# Redesigning a helical minibinder, mutation by mutation

The target is an AraC family transcriptional regulator from Paenibacillaceae, possibly just one domain of it: MSVEIVERPTLLAAVIQVPRDGAKVREAWKQVEVLLADHPAVADRENGLVFIPEWQWKTGVETLWVGVEIRDAEGLPQGLQTVSLPARTYARIRVRGDKQRMWETYEELSAWFRSGPYERDTEEGSLGFESNPLHPVNPFDIPADEINDFHFDIYAPIKQP

The starting design is an 84-residue minibinder: DDREIIAALIRALSNNRNGISFRAIMREVQRARRRNPGNSFLDSLYRFLVIFYIYFNDDHDDDDDDGVEEVIEIIRKLREKEKR

Structure prediction before any mutation:
């Protein structure tokens, strides 16, 4: 359970914008799966992405984007938009375990930023994201009352010096 | 002092006339954050709740007690930790 500093290349994703609402997130995931079934633009079929508007942490998160990494935007079905993130540095930490472990992971990430030299980028336009395995099953396909184990990586953007 | 903040949050949630829901928890946490700007415990709790909430379907008439009760238990454990 340690925070890692990672550099990631440019990230392009096909996404659906949703309100911060579990039912809407689940509907959007089903639509992404249908629209991009066997689609050649998909770059990573092992991980799903949830993008979070970092500037809304202070005022209240209202919007999310859910989707998958793509190679390019050519031939994307209607109903999908794109998110493009530049190559940049993130603080990455893995959530693995029950609800208590999930909470503790967010607490650990916060403590890491507070005690270290790095500053989280919450300026307008900055997106963080979470990456979850889609196999053996997308967690957003598991009924809410059956979810008892969480597995995903948090990518929090670090301010450039 | 996080102990006072946690106690006030628990008290506010206990006074909810319609029972406790994710919406009520989120509302009370945001109220606490406005009263305590920059508090790292409340900020961590909010970040956790934003993501935790999207795993649960909140289209029902507040009848998903398991997810809500687990959050309440996490908050209660924080109060016990602060008493030490």

Everything that follows is computed, not measured: a model predicted the structures and judged each change in binding, and nothing was tested at the bench.

## F52Q

We began on helix 3 of the binder, where Phe52 sat against the target's Lys99, Met102 and Phe150. The mutation put Gln there.

The mutant scored far below the starting design, which therefore remained the working design. Gln52 still reached Lys99 and Met102 but lost Phe150. Near the start of the binder chain, Ile6 and Ile10 picked up contacts with Trp103, Lys99 and Gln100, which did not make up for the change. A likely reason is that Gln is polar and has no ring to offer a largely apolar patch.

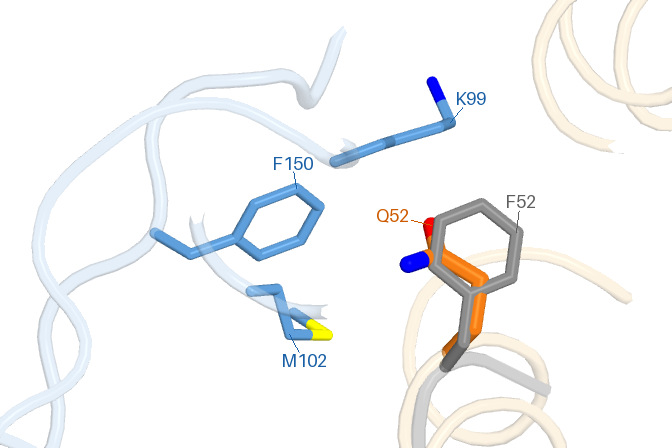
F52Q in close-up, with the old side chain in gray, the new one in orange and the target's Lys99, Met102 and Phe150 in blue. Dashes in these pictures mark polar contacts in a single prediction; a bond that most other predictions lack is treated as absent in the text.

## I51F + I74Y

Next door, Ile51 nestled among the target's Ile52, Met102, Tyr106 and Glu130. On helix 4, Ile74 touched Lys99, Gln100 and Trp103. Both became aromatic in one mutant.

It was predicted to impair binding, so the working design was unchanged. Phe51 gave up Met102 and gained Trp57; Tyr74 gave up Lys99 but hydrogen-bonded to Trp103. The larger rings may have fitted less well, though the pair cannot tell us which mutation did the harm.

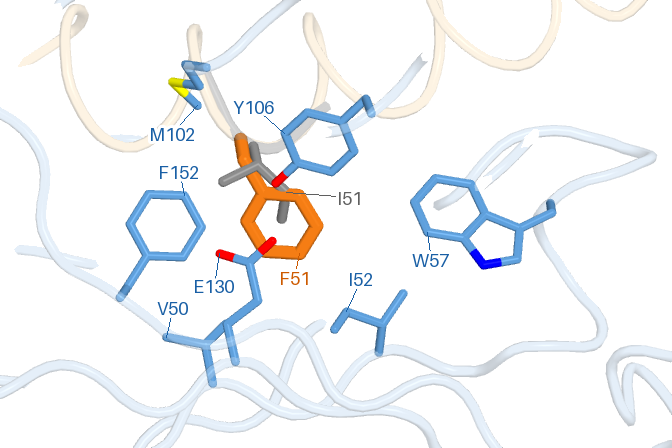
I51F in close-up, with Ile52, Met102, Tyr106 and Glu130 among the target residues drawn.

## Y46T + F56M

Two more aromatics on helix 3 came up together. Tyr46 lay against the target's Trp57 and Gly60 and hydrogen-bonded to the backbone of Val61. Phe56 contacted Lys99 and Ala144.

The model saw practically no difference, and the working design carried on as before. Thr46 kept only Trp57, and Met56 merely brushed Ala144 and Phe150. Meanwhile the binder's Arg47 formed a salt bridge with the target's Glu54. That new charge pairing may have offset the lost contacts.

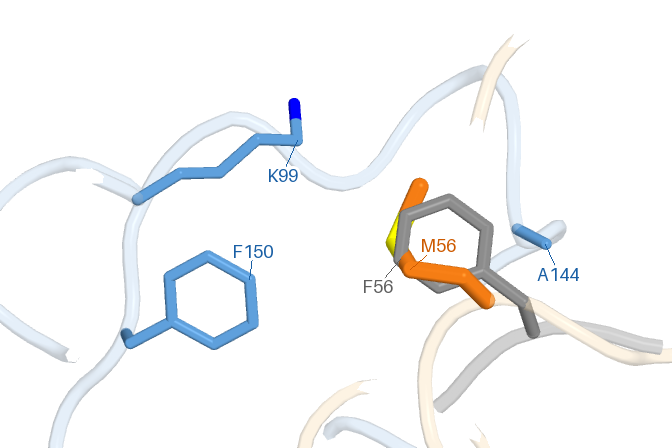
F56M in close-up, with the target's Lys99, Ala144 and Phe150.

## F48Y + I74A

Phe48, also on helix 3, was surrounded by the target's Met102, Trp103 and Tyr106. This mutant gave it a hydroxyl group and also trimmed Ile74, the helix 4 neighbor of Lys99, Gln100 and Trp103, to Ala.

By the model, it was less likely to bind, and it was set aside. Tyr48 held on to all three of its partners, while Ala74 retained only a faint touch on Gln100. The shrunken side chain at 74 is the more visible loss, but the added polar group at 48 could also have contributed.

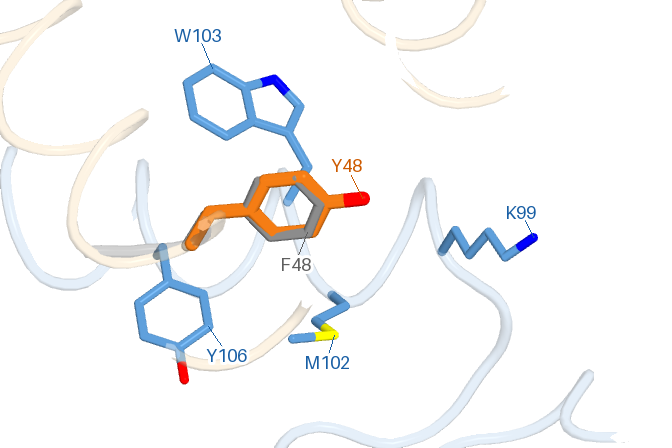
F48Y in close-up, with the target's Lys99, Met102, Trp103 and Tyr106.

## I51V

Back to position 51, this time alone, and with a slightly smaller side chain. Ile51 was still in contact with Ile52, Met102, Tyr106 and Glu130.

The mutant scored level with the working design and did not replace it. Val51 kept Met102, Tyr106 and Glu130, and exchanged Ile52 for Phe152. Val is apolar and only a little smaller than Ile, which probably explains why so little changed.

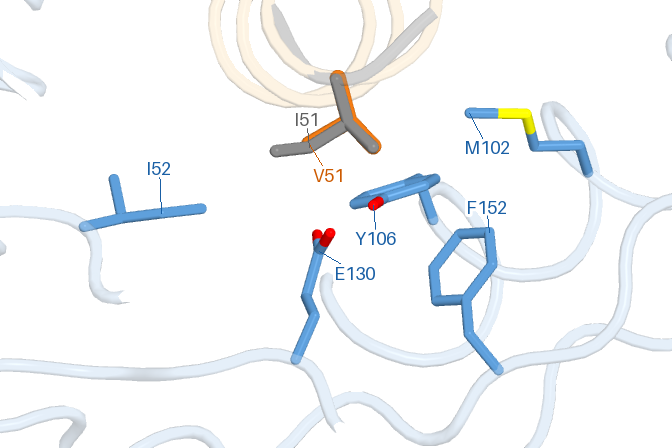
I51V in close-up, with the target's Ile52, Met102, Tyr106, Glu130 and Phe152.

## M26Q + I51W

Now a much bigger side chain at 51: Trp for the Ile that met Ile52, Met102, Tyr106 and Glu130. With it, on helix 2, Met26, which just grazed the target's Arg20, became Gln.

This mutant scored below the working design, which we kept. Yet its new contacts looked respectable: Gln26 hydrogen-bonded to Arg20, and Trp51 did the same with Glu130 while also meeting Val50, Ile52 and Tyr106. Trp51 lost Met102, and its bulk may have been the problem, but the two mutations were not separated.

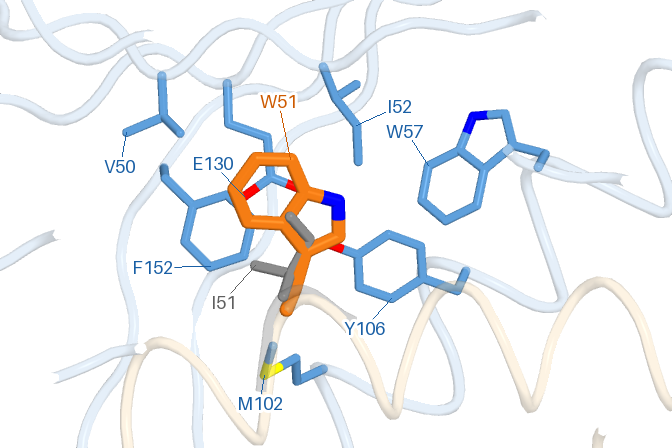
I51W in close-up, with Val50, Ile52, Tyr106 and Glu130 among the target residues drawn.

## I51Y + D64F

Tyr was the next residue at 51, replacing Ile and its contacts with Ile52, Met102, Tyr106 and Glu130. In the loop before helix 4, Asp64, which only skimmed the target's Ala144, became Phe.

Binding was predicted to be greatly impaired, and the working design stood. Tyr51 lost Met102 and reached Trp57 and Ile154, while Phe64 found no steady partner. Elsewhere, the binder's Ser40 lost its hydrogen bond to Arg114, and Ile54 lost Val25. A large, partly polar side chain at 51 may have been disruptive, though Phe64 shares the suspicion.

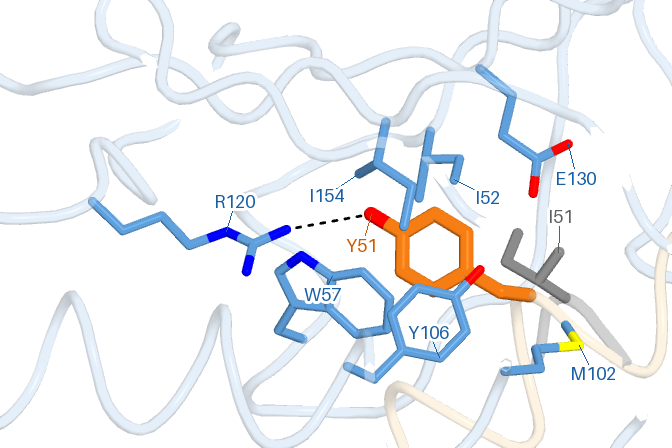
I51Y in close-up, with Ile52, Trp57, Tyr106, Glu130 and Ile154 among the target residues drawn.

## F48L

Position 48 returned by itself. Phe48, with Met102, Trp103 and Tyr106 around it, was replaced by Leu, which is apolar but has no ring.

The mutant fell far short of the working design and was dropped. Leu48 touched only Trp103. New contacts from Tyr53 to Arg20 and Asp21, and a hydrogen bond from Lys77 to Gln100, did not compensate. The smaller, ringless side chain probably left the space beside Met102 and Tyr106 poorly filled.

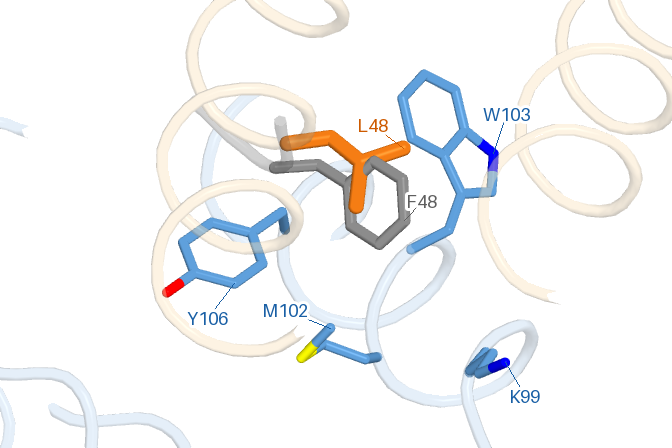
F48L in close-up, with the target's Lys99, Met102, Trp103 and Tyr106.

## Y53H

Tyr53 sat nearer the rim of helix 3's contact surface, lightly touching the target's Arg20, Asp21 and Gly22. The mutation made it His.

No real change was predicted, so the working design kept its Tyr. His53 retained a slight contact with Arg20 alone. With so little contact at stake to begin with, a small effect is unsurprising.

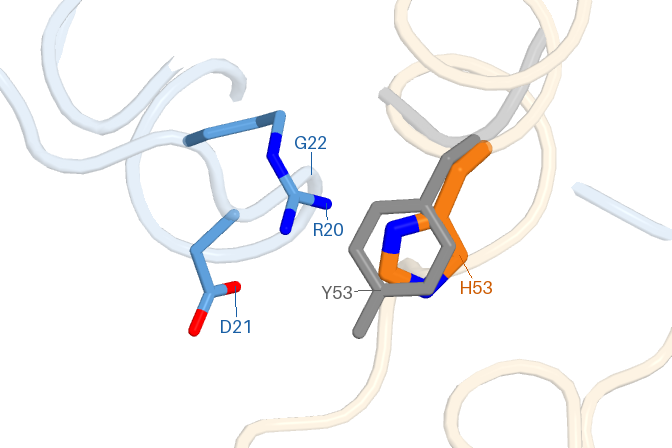
Y53H in close-up, with the target's Arg20, Asp21 and Gly22.

## L45M + L78I

Two Leu residues met the same target side chain, Trp103: Leu45 from helix 3 and Leu78 from helix 4. In this mutant they became Met and Ile.

It was predicted to improve binding, and with both mutations it became the new working design. Met45 and Ile78 each still touched Trp103, so the contacts do not show where the gain came from. Reshaping the apolar surface around that ring may have helped, but the credit belongs to the pair.

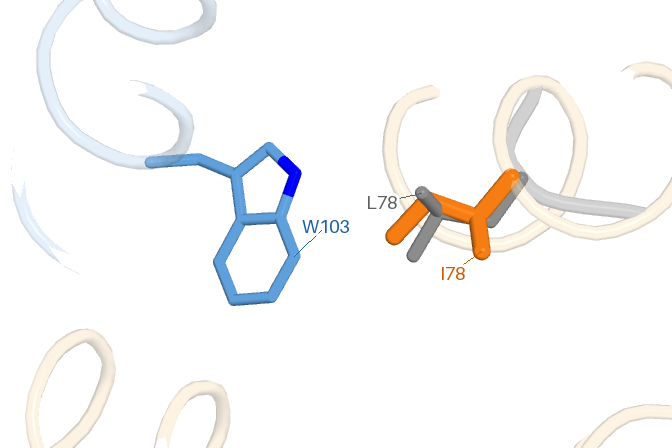
L78I in close-up, with the target's Trp103.

## G38E

Gly38 lay in the loop leading into helix 3, with no steady contact to the target. The mutation introduced Glu.

The new side chain scored below the working design, so Gly stayed. Glu38 found no partner either, and the only gain was a contact between the binder's Ser44 and the target's Glu107. The contacts do not explain the drop.

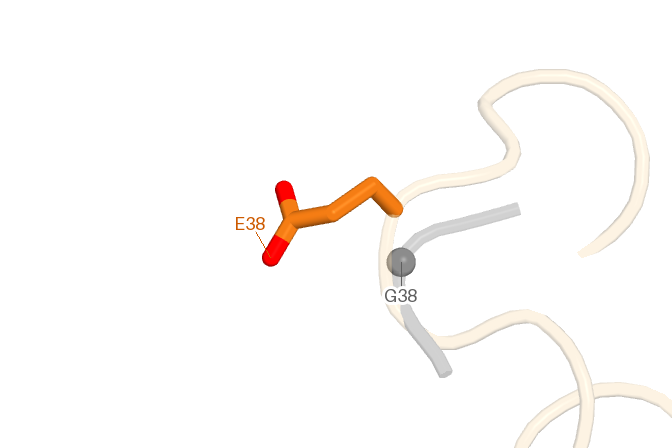
G38E in close-up, where no target residue is close enough to be drawn.

## F52W

We came back to Phe52, which in the working design touched Lys99 and Met102. Here Trp took its place, keeping the aromatic character but adding size.

By the model, this mutant was much less likely to bind, and Phe was retained. Trp52 kept Lys99 but lost Met102. Around it, Phe56 lost Phe150, Glu70 lost Lys99, and Asn57 lost a backbone hydrogen bond with Ala23. Polarity cannot be blamed as it could with Gln; excess size is the likelier cause.

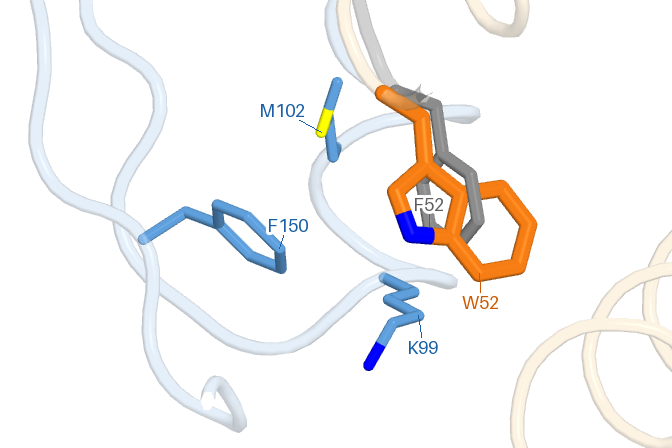
F52W in close-up, with the target's Lys99, Met102 and Phe150.

## S40D

At the start of helix 3, Ser40 lay against the target's Arg114 and hydrogen-bonded to it. The mutation brought in Asp, and with it a negative charge.

The result was a near tie, so Ser remained. Asp40 formed a salt bridge with Arg114 and a hydrogen bond to Ser110. Opposite charges suit each other here, but the new pairing may have done little more than replace a polar contact that already worked.

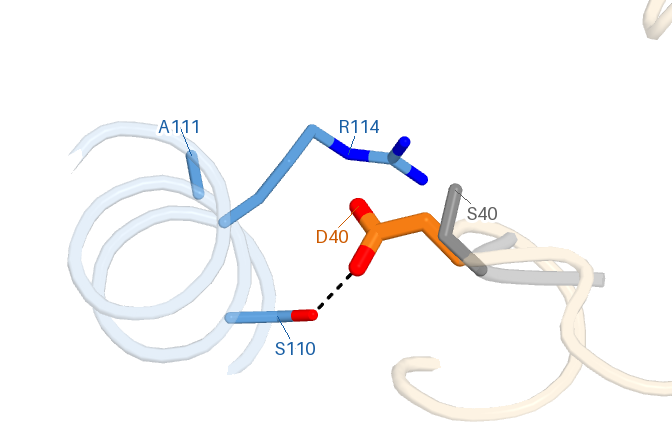
S40D in close-up, with the target's Ser110, Ala111 and Arg114.

## I54H

Ile54, on helix 3, was bordered by the target's Gly22, Val25, Leu64 and Phe140. This mutation swapped it for His.

The mutant scored far below the working design and went no further. The whole binder was predicted to shift on the target. His54 ended up beside Val50 with a hydrogen bond to Glu130, Tyr55 lost Pro139 and Phe140, and Met45 lost Trp103. A polar ring was probably a poor substitute for Ile in that apolar pocket.

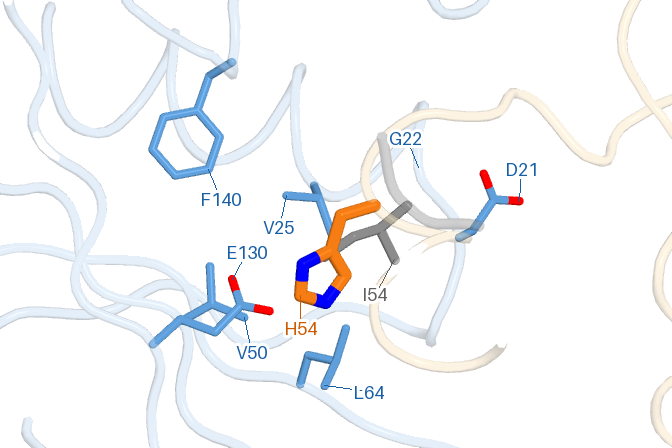
I54H in close-up, with Gly22, Val25, Leu64, Phe140 and Glu130 among the target residues drawn.

## E70D

On helix 4, Glu70 formed a salt bridge with the target's Lys99. Asp carries the same charge on a shorter side chain.

This mutant scored above the working design and replaced it. Asp70 kept both the salt bridge and the close contact with Lys99. The preserved charge fits that lysine, but since the listed contacts were the same, they do not say why the shorter acid did better.

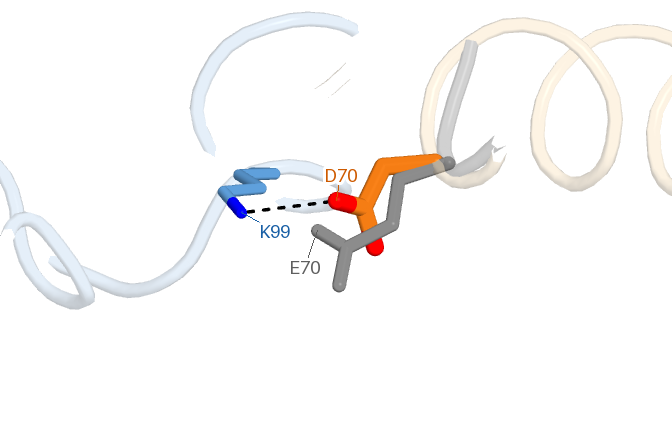
E70D in close-up, with the target's Lys99.

## The design we ended with

The best design overall carried L45M + L78I + E70D, and it was predicted to bind better than the starting design: DDREIIAALIRALSNNRNGISFRAIMREVQRARRRNPGNSFLDSMYRFLVIFYIYFNDDHDDDDDDGVEDVIEIIRKIREKEKR

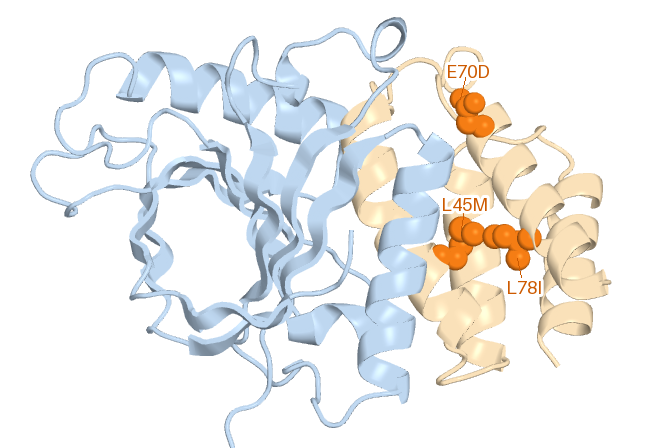
The whole final complex, with the target in pale blue, the binder in pale orange and the side chains that differ from the start as orange spheres.

## What this target wants from a binder

The predictions favor a binder whose helix 3 presents a well-fitted apolar face. Phe48 and Phe52 looked central. At 52, both polar Gln and bulkier Trp were costly; at 48, Leu was costly, and Tyr did poorly alongside I74A. Position 54 favored apolar Ile over His.

Position 51 favored a mid-sized apolar side chain, Ile or Val. Phe, Trp and Tyr all appeared in weaker mutants, but always with a second mutation, so the case against them is suggestive only.

Around Trp103, Met45 and Ile78 were favored as a pair. Opposite Lys99, an acid at 70 was kept throughout, with Asp preferred to Glu. Near Arg114, Ser and Asp at 40 were about equally acceptable, and position 53 tolerated His in place of Tyr.

What the predictions advise against is polarity or excess bulk at 52, a polar side chain at 54, and Glu at loop position 38, even though that last penalty remains unexplained. They also suggest that new contacts elsewhere rarely rescue a poorly filled core.